# Recognizing a mixed charged and apolar site on a DUF1284 protein

A surface that interleaves acidic, basic and apolar side chains poses a problem: a binder must cover the apolar parts without leaving nearby charges poorly partnered. Here the surface belonged to a DUF1284 domain-containing protein from Lichenihabitans, and the partner was a 67-residue minibinder. All structures and binding effects described here were computed, not measured.

Target: MIALRAHHLLCMLTFVGRGYSASFVQNLAGIVARIDEGESIEIVDGPDDICAPLLTDPDAHCRLTRVRSRDIAASEALDAELGIDARAGSRFSVPPALLMRLRSRFQASSIRGACAGCEWAALCTDVASENFIQSKLQGSGQSAA

Starting binder: SFSPEDIEFIRRQIRRSGISEREFSRFLEENYERHRRQYAGFSTESILMLTLMAYAEENGLQLKGDH

Co-folded model of the target and the binder:
Amino acid sequence: MIALRAHHLLCMLTFVGRGYSASFVQNLAGIVARIDEGESIEIVDGPDDICAPLLTDPDAHCRLTRVRSRDIAASEALDAELGIDARAGSRFSVPPALLMRLRSRFQASSIRGACAGCEWAALCTDVASENFIQSKLQGSGQSAA
Amino acid sequence: SFSPEDIEFIRRQIRRSGISEREFSRFLEENYERHRRQYAGFSTESILMLTLMAYAEENGLQLKGDH
């Protein structure tokens, strides 16, 4: 079970193998591989498995009210646009069909309210505009059938 | 030869993380064109951010930011 806050579900759609530090990138690449293999996600309302390498700083931004507002915006957009319950405690996996729907809405900017004011927003827009070709999340899984 | 907006964007990012502007500028001169080719079609802002991420990775640093 992978713990994710709601707006990190959106961030994963455009992960290109770069980030805040080497350990952050290594951790996130591992999480993306687990999601591609069909591992379930639980939505959380605090620091999640993506944040773990950054939490060595006791003032880590993951606990800020501003970041919680991004989770609320992401959860509301996912419900309104896709009918996905992404509130804290919700559990699901991301099969190829769901990933395709998420990326379609992300590319159309209909689920990106959480991205407002993000220093990575331009990067995520560019990844989406290039049809996620640079993204590490593949959506194929490793399942034999 | 970056626009003033792009320079200010990247200066904010490096100051936020306590990164030497001089050291990053040298790294940028050495690596920007390679990243521009690797990420063809991306905006200058995006390539600057990707170059800063590469710098932090190579130097064992952690960038600050909202996540």

The binder's third helix lay against target R18, W120 and L123, while its C-terminal tail ran past target Y20. Each variant was compared with the baseline, the best design up to that point. Substitutions always refer to the binder.

## 1. L63W/H67W

L63W/H67W was predicted to diminish binding sharply. Both tail residues had rested on target Y20, with L63 also pairing backbones with it and H67 reaching target L54. The model could not place the variant reliably, perhaps because two indoles crowded this region.

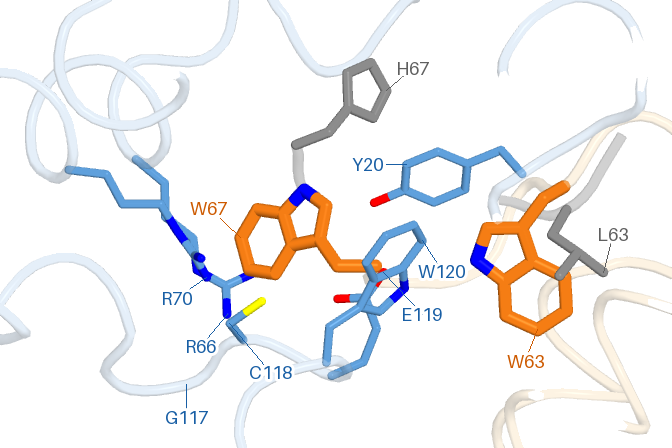
H67W and L63W overlaid on the baseline pose near target Y20 and W120, with old side chains gray, new ones orange and target residues blue. Throughout, dashed lines are the polar contacts of just the one model drawn; the text goes by what most predictions agree on, which may be fewer bonds.

## 2. E45K/S46D/L61M

The predicted effect of E45K/S46D/L61M was strongly negative, and no dependable complex emerged. E45 had touched target A122, and L61 had only grazed the target. S46, in the third helix, had hydrogen-bonded to target D126 and the backbone of target A122 and L123. Aspartate there would set acid against acid, a plausible but unisolated cause.

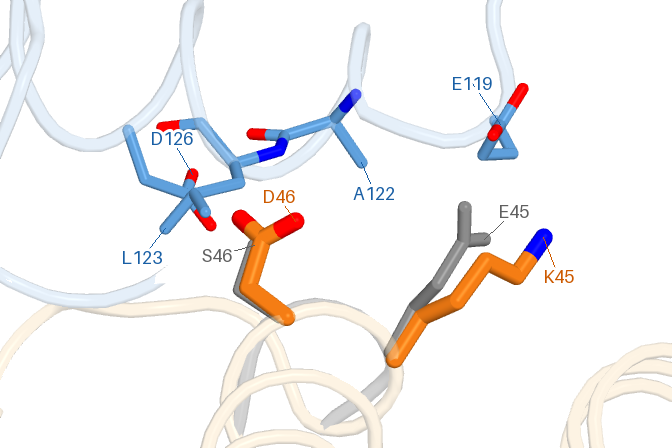
S46D and E45K overlaid on the baseline pose beside target A122, L123 and D126.

## 3. R16Q/G65S

R16Q/G65S was far less likely to bind, by the model, and its placement was uncertain. Glutamine could not retain the salt bridge from first-helix R16 to target E119. G65 had made little contact, though serine may have restricted the tail's backbone.

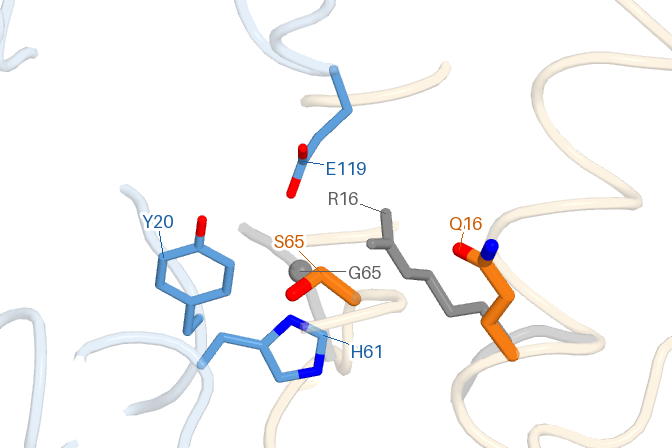
G65S and R16Q overlaid on the baseline pose near target Y20, H61 and E119.

## 4. R16E/S46Q

R16E/S46Q was predicted to be highly deleterious, leaving no credible pose. Glutamate would face its former partner, target E119, with like charge. Glutamine was probably too long to reproduce serine's close hydrogen bonds around target L123 and D126.

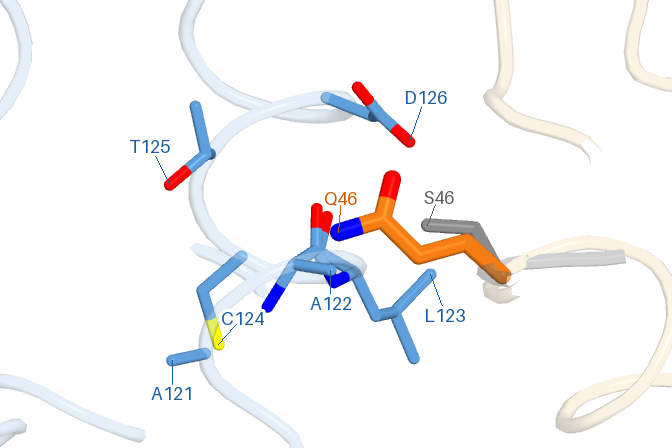
S46Q overlaid on the baseline pose against target A122, L123 and D126.

## 5. L50M/D66E

For L50M/D66E, the predicted effect was negative. In the third helix, M50 kept leucine's contacts with target R18 and L123 and added target V16. In the tail, E66 retained the salt bridge to target R66 and gained another to target R70. Binder Q38 lost its backbone hydrogen bond to target Q134, but the mostly richer contacts did not explain the decline.

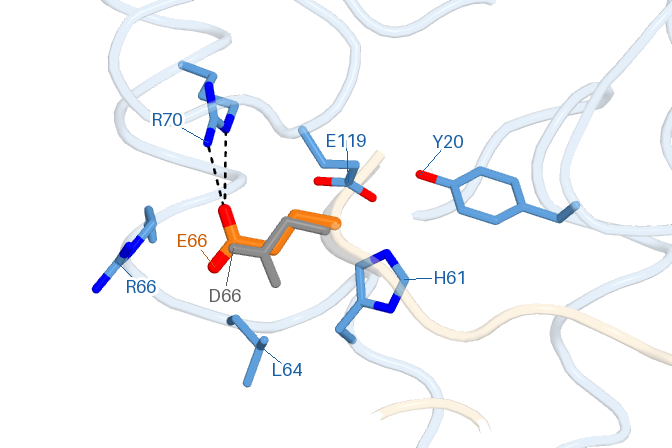
D66E among target Y20, H61, R66, R70 and E119.

## 6. Y39N/S43N/D66G

Y39N/S43N/D66G was predicted to weaken binding greatly, and the model settled on no clear arrangement. These loop substitutions removed an aromatic ring lying on target Q134, a hydroxyl bonded to target D126 and a carboxylate paired with target R66. Any of these losses could have mattered.

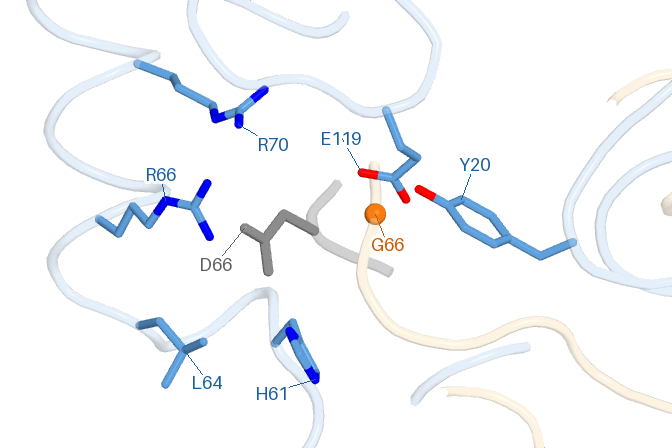
D66G overlaid on the baseline pose near target Y20, R66 and R70.

## 7. Q38Y/Y39W/K64V

Q38Y/Y39W/K64V was predicted to boost binding and became the baseline. Y38, in the second helix, preserved the backbone hydrogen bond to target Q134. Neighbouring W39 touched target V16 as well as Q134, although binder F42 lost contact with the latter. V64 gave up lysine's salt bridge to target D57, suggesting that this pair was dispensable. The indole's broader apolar coverage may have supplied the gain.

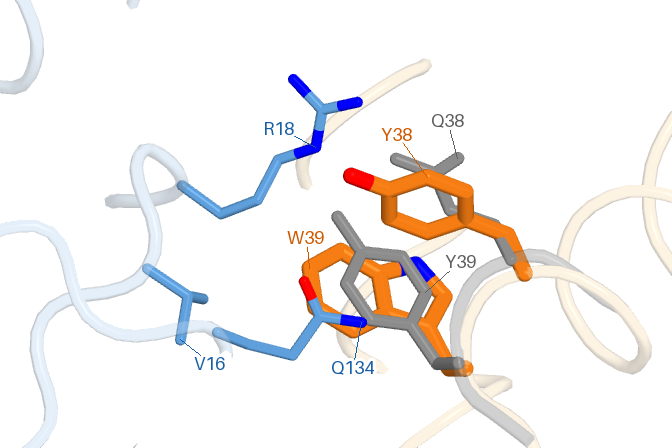
Y39W and Q38Y beside target V16, R18 and Q134.

## 8. A40P/H67F

A40P/H67F was less likely to bind, by the model. Loop position 40 only brushed target E130 as either residue. H67 had lain against target Y20, C51, L54 and C62, whereas F67 sat among target H8, C11, Y20, F24 and I50. That largely apolar setting should suit a phenyl ring, so the contacts left the setback unexplained.

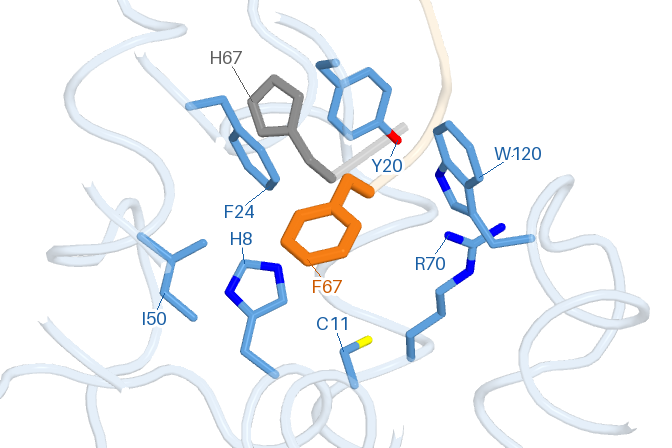
H67F among target H8, C11, Y20, F24 and I50.

## 9. S43Y/E57W/H67F

The model rated S43Y/E57W/H67F as severely deleterious and found no trustworthy pose. Besides changing the terminal histidine, it put bulky rings in place of S43, bonded to target D126, and third-helix E57, paired with target R18. Crowding or lost polar contacts may have been responsible.

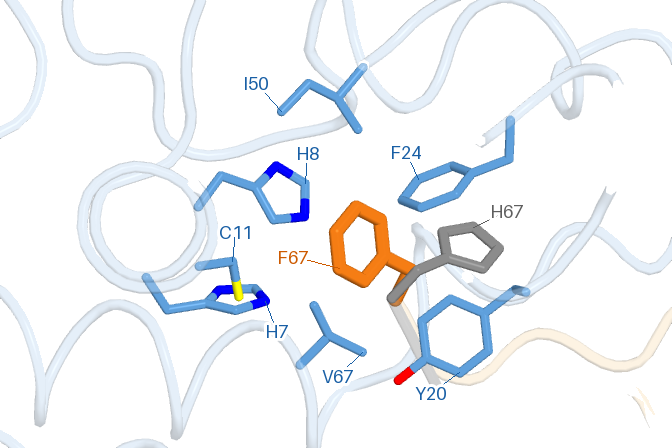
H67F near target H7, H8, Y20 and F24.

## 10. R12E/E45K/H67F

The predicted effect of R12E/E45K/H67F was positive, and all three substitutions were carried forward. F67 lay among target H8, C11, Y20, F24 and I50, this time also reaching target W120. First-helix position 12 made no lasting contact before or after, and K45 touched target A122 as glutamate had. Lysine may have better suited the nearby target acids E119 and D126. Given variant 8, the gain could not be assigned to phenylalanine alone.

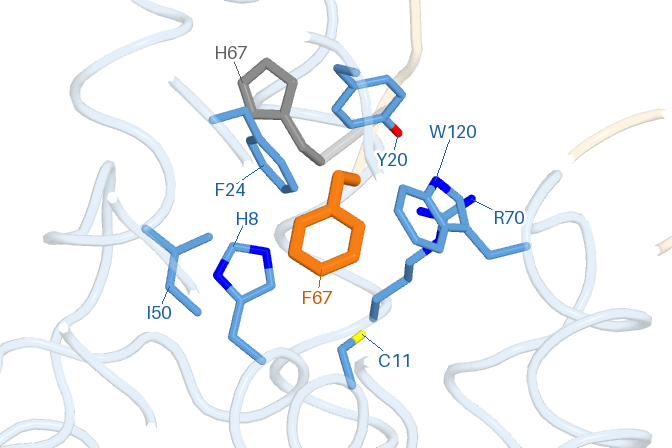
H67F surrounded by target H8, C11, Y20, F24, I50 and W120.

## 11. I14L/A40P

I14L/A40P was predicted to be beneficial and became the baseline. First-helix position 14 stayed off the interface, and P40, like alanine, scarcely met target E130. The changes appeared elsewhere: target R18 exchanged its salt bridge with binder E57 for a hydrogen bond with binder H35 and a backbone hydrogen bond with binder L50. The effect was probably indirect, through helix packing or loop shape.

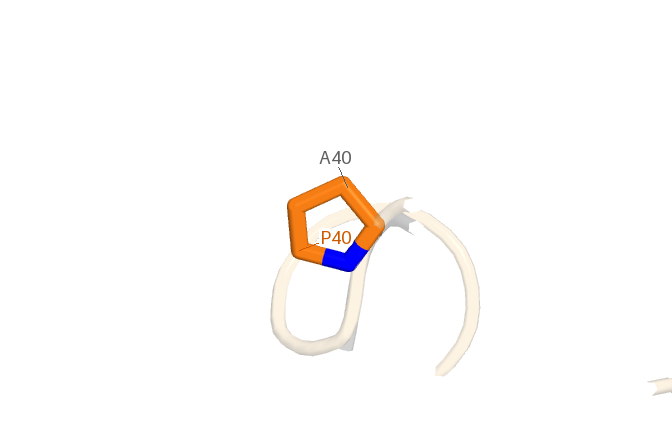
A40P, with no target residue close enough to be drawn.

## 12. P40L/L63E

P40L/L63E was predicted to diminish binding greatly, with no reliable docking. It removed the loop proline and placed a charge where leucine had covered target Y20. Together with variant 1, this hinted that position 63 preferred a moderately sized apolar residue.

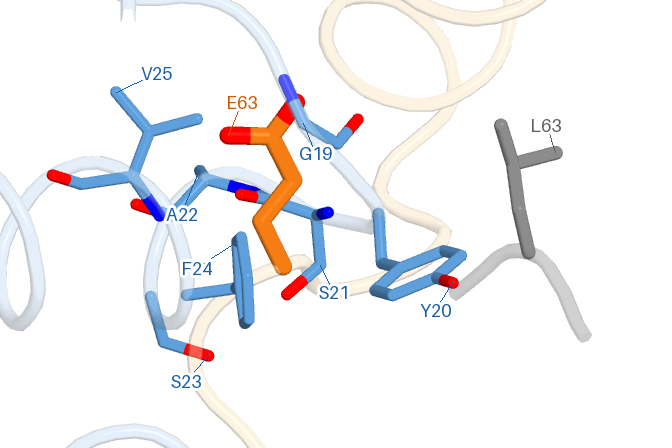
L63E overlaid on the baseline pose beside target G19, Y20 and S21.

## 13. P40Y/Q62K/F67V

P40Y/Q62K/F67V had a strongly negative predicted effect. Y40 remained peripheral, while K62 in the tail traded contact with target L54 for a salt bridge to target D57. V67 still touched target Y20 and F24 but no longer reached target C11, I50 or W120, suggesting that valine underfilled the pocket. The hydrogen bonds to target R18 and Q134 also disappeared.

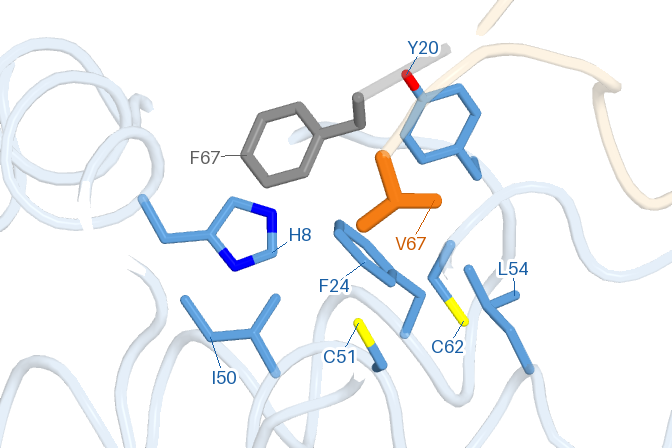
F67V near target H8, Y20, F24, I50 and L54.

## 14. K45Y/V64I

By the model, K45Y/V64I was much less likely to bind. Y45 stayed on target A122 and added a hydrogen bond to the backbone of target E119, while I64 lost valine's faint contacts. Target R18 reverted from binder H35 and L50 to binder E57. That rearrangement, or the loss of positive charge near target acids, may have outweighed the new bond.

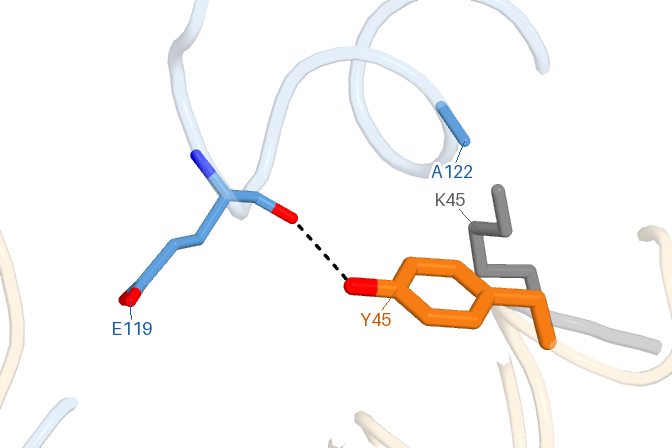
K45Y beside target E119 and A122.

## 15. R16K/L50R/F67Y

R16K/L50R/F67Y was predicted to be strongly deleterious. K16 preserved the salt bridge to target E119, but R50 lost contact with target L123 and brought like charge beside target R18. Y67 left the pocket for target C51 and L54, possibly because its hydroxyl was hard to bury.

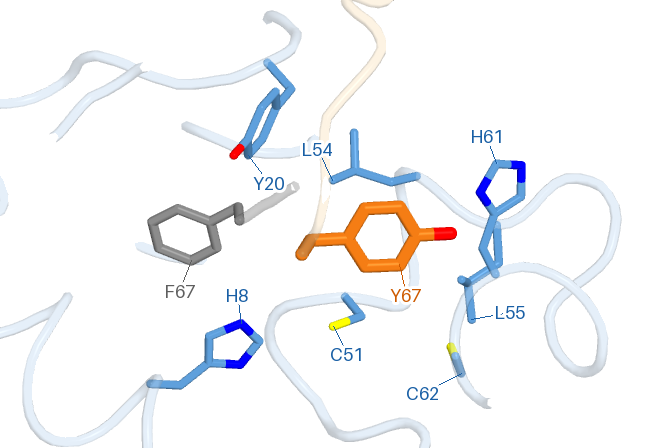
F67Y near target Y20, C51 and L54.

## 16. Q13N/H35I/S43E

Q13N/H35I/S43E was predicted to reduce binding steeply, and no well-defined complex resulted. First-helix Q13 had been marginal to the interface. However, isoleucine could not replace the hydrogen bond from second-helix H35 to target R18, and E43 would probably repel target D126.

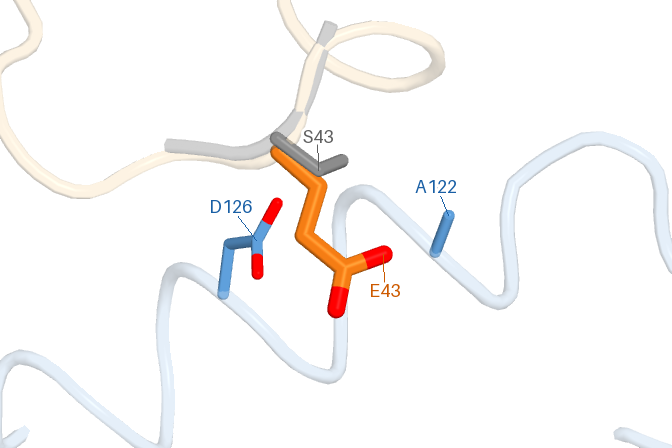
S43E overlaid on the baseline pose near target A122 and D126.

## What the predictions favored

The best design was variant 11, combining R12E/I14L/Q38Y/Y39W/A40P/E45K/K64V/H67F. It had a confidently modelled interface and was predicted to bind far better than the starting binder.

Final binder: SFSPEDIEFIREQLRRSGISEREFSRFLEENYERHRRYWPGFSTKSILMLTLMAYAEENGLQLVGDF

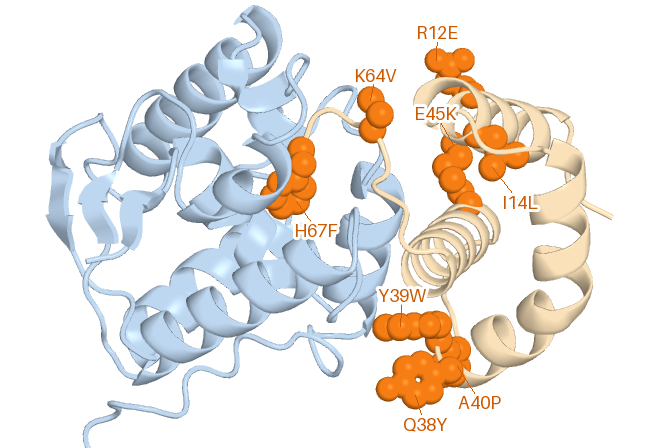
The final complex, with the target pale blue, the binder pale orange and side chains that differ from the start as orange spheres.

Because substitutions always came in groups, individual preferences remained inferences. The predictions favored apolar coverage by the binder's F67 in the pocket around target F24 and W120, L63 on target Y20, and W39 on target V16. Binder F42, L50 and M53 covered the stretch around target V127, L123 and W120.

Among polar contacts, they favored small hydroxyls at binder positions 43 and 46 facing target D126, a base at 16 for target E119, histidine at 35 for target R18, and aspartate at 66 for target R66. Lysine at binder position 45 was also part of the best combination. The predictions argued against acids beside target D126 or E119, a base at binder position 50, bulkier replacements for the serines, and tryptophan, tyrosine or valine at 67. Extra salt bridges alone were no guide to better predicted binding.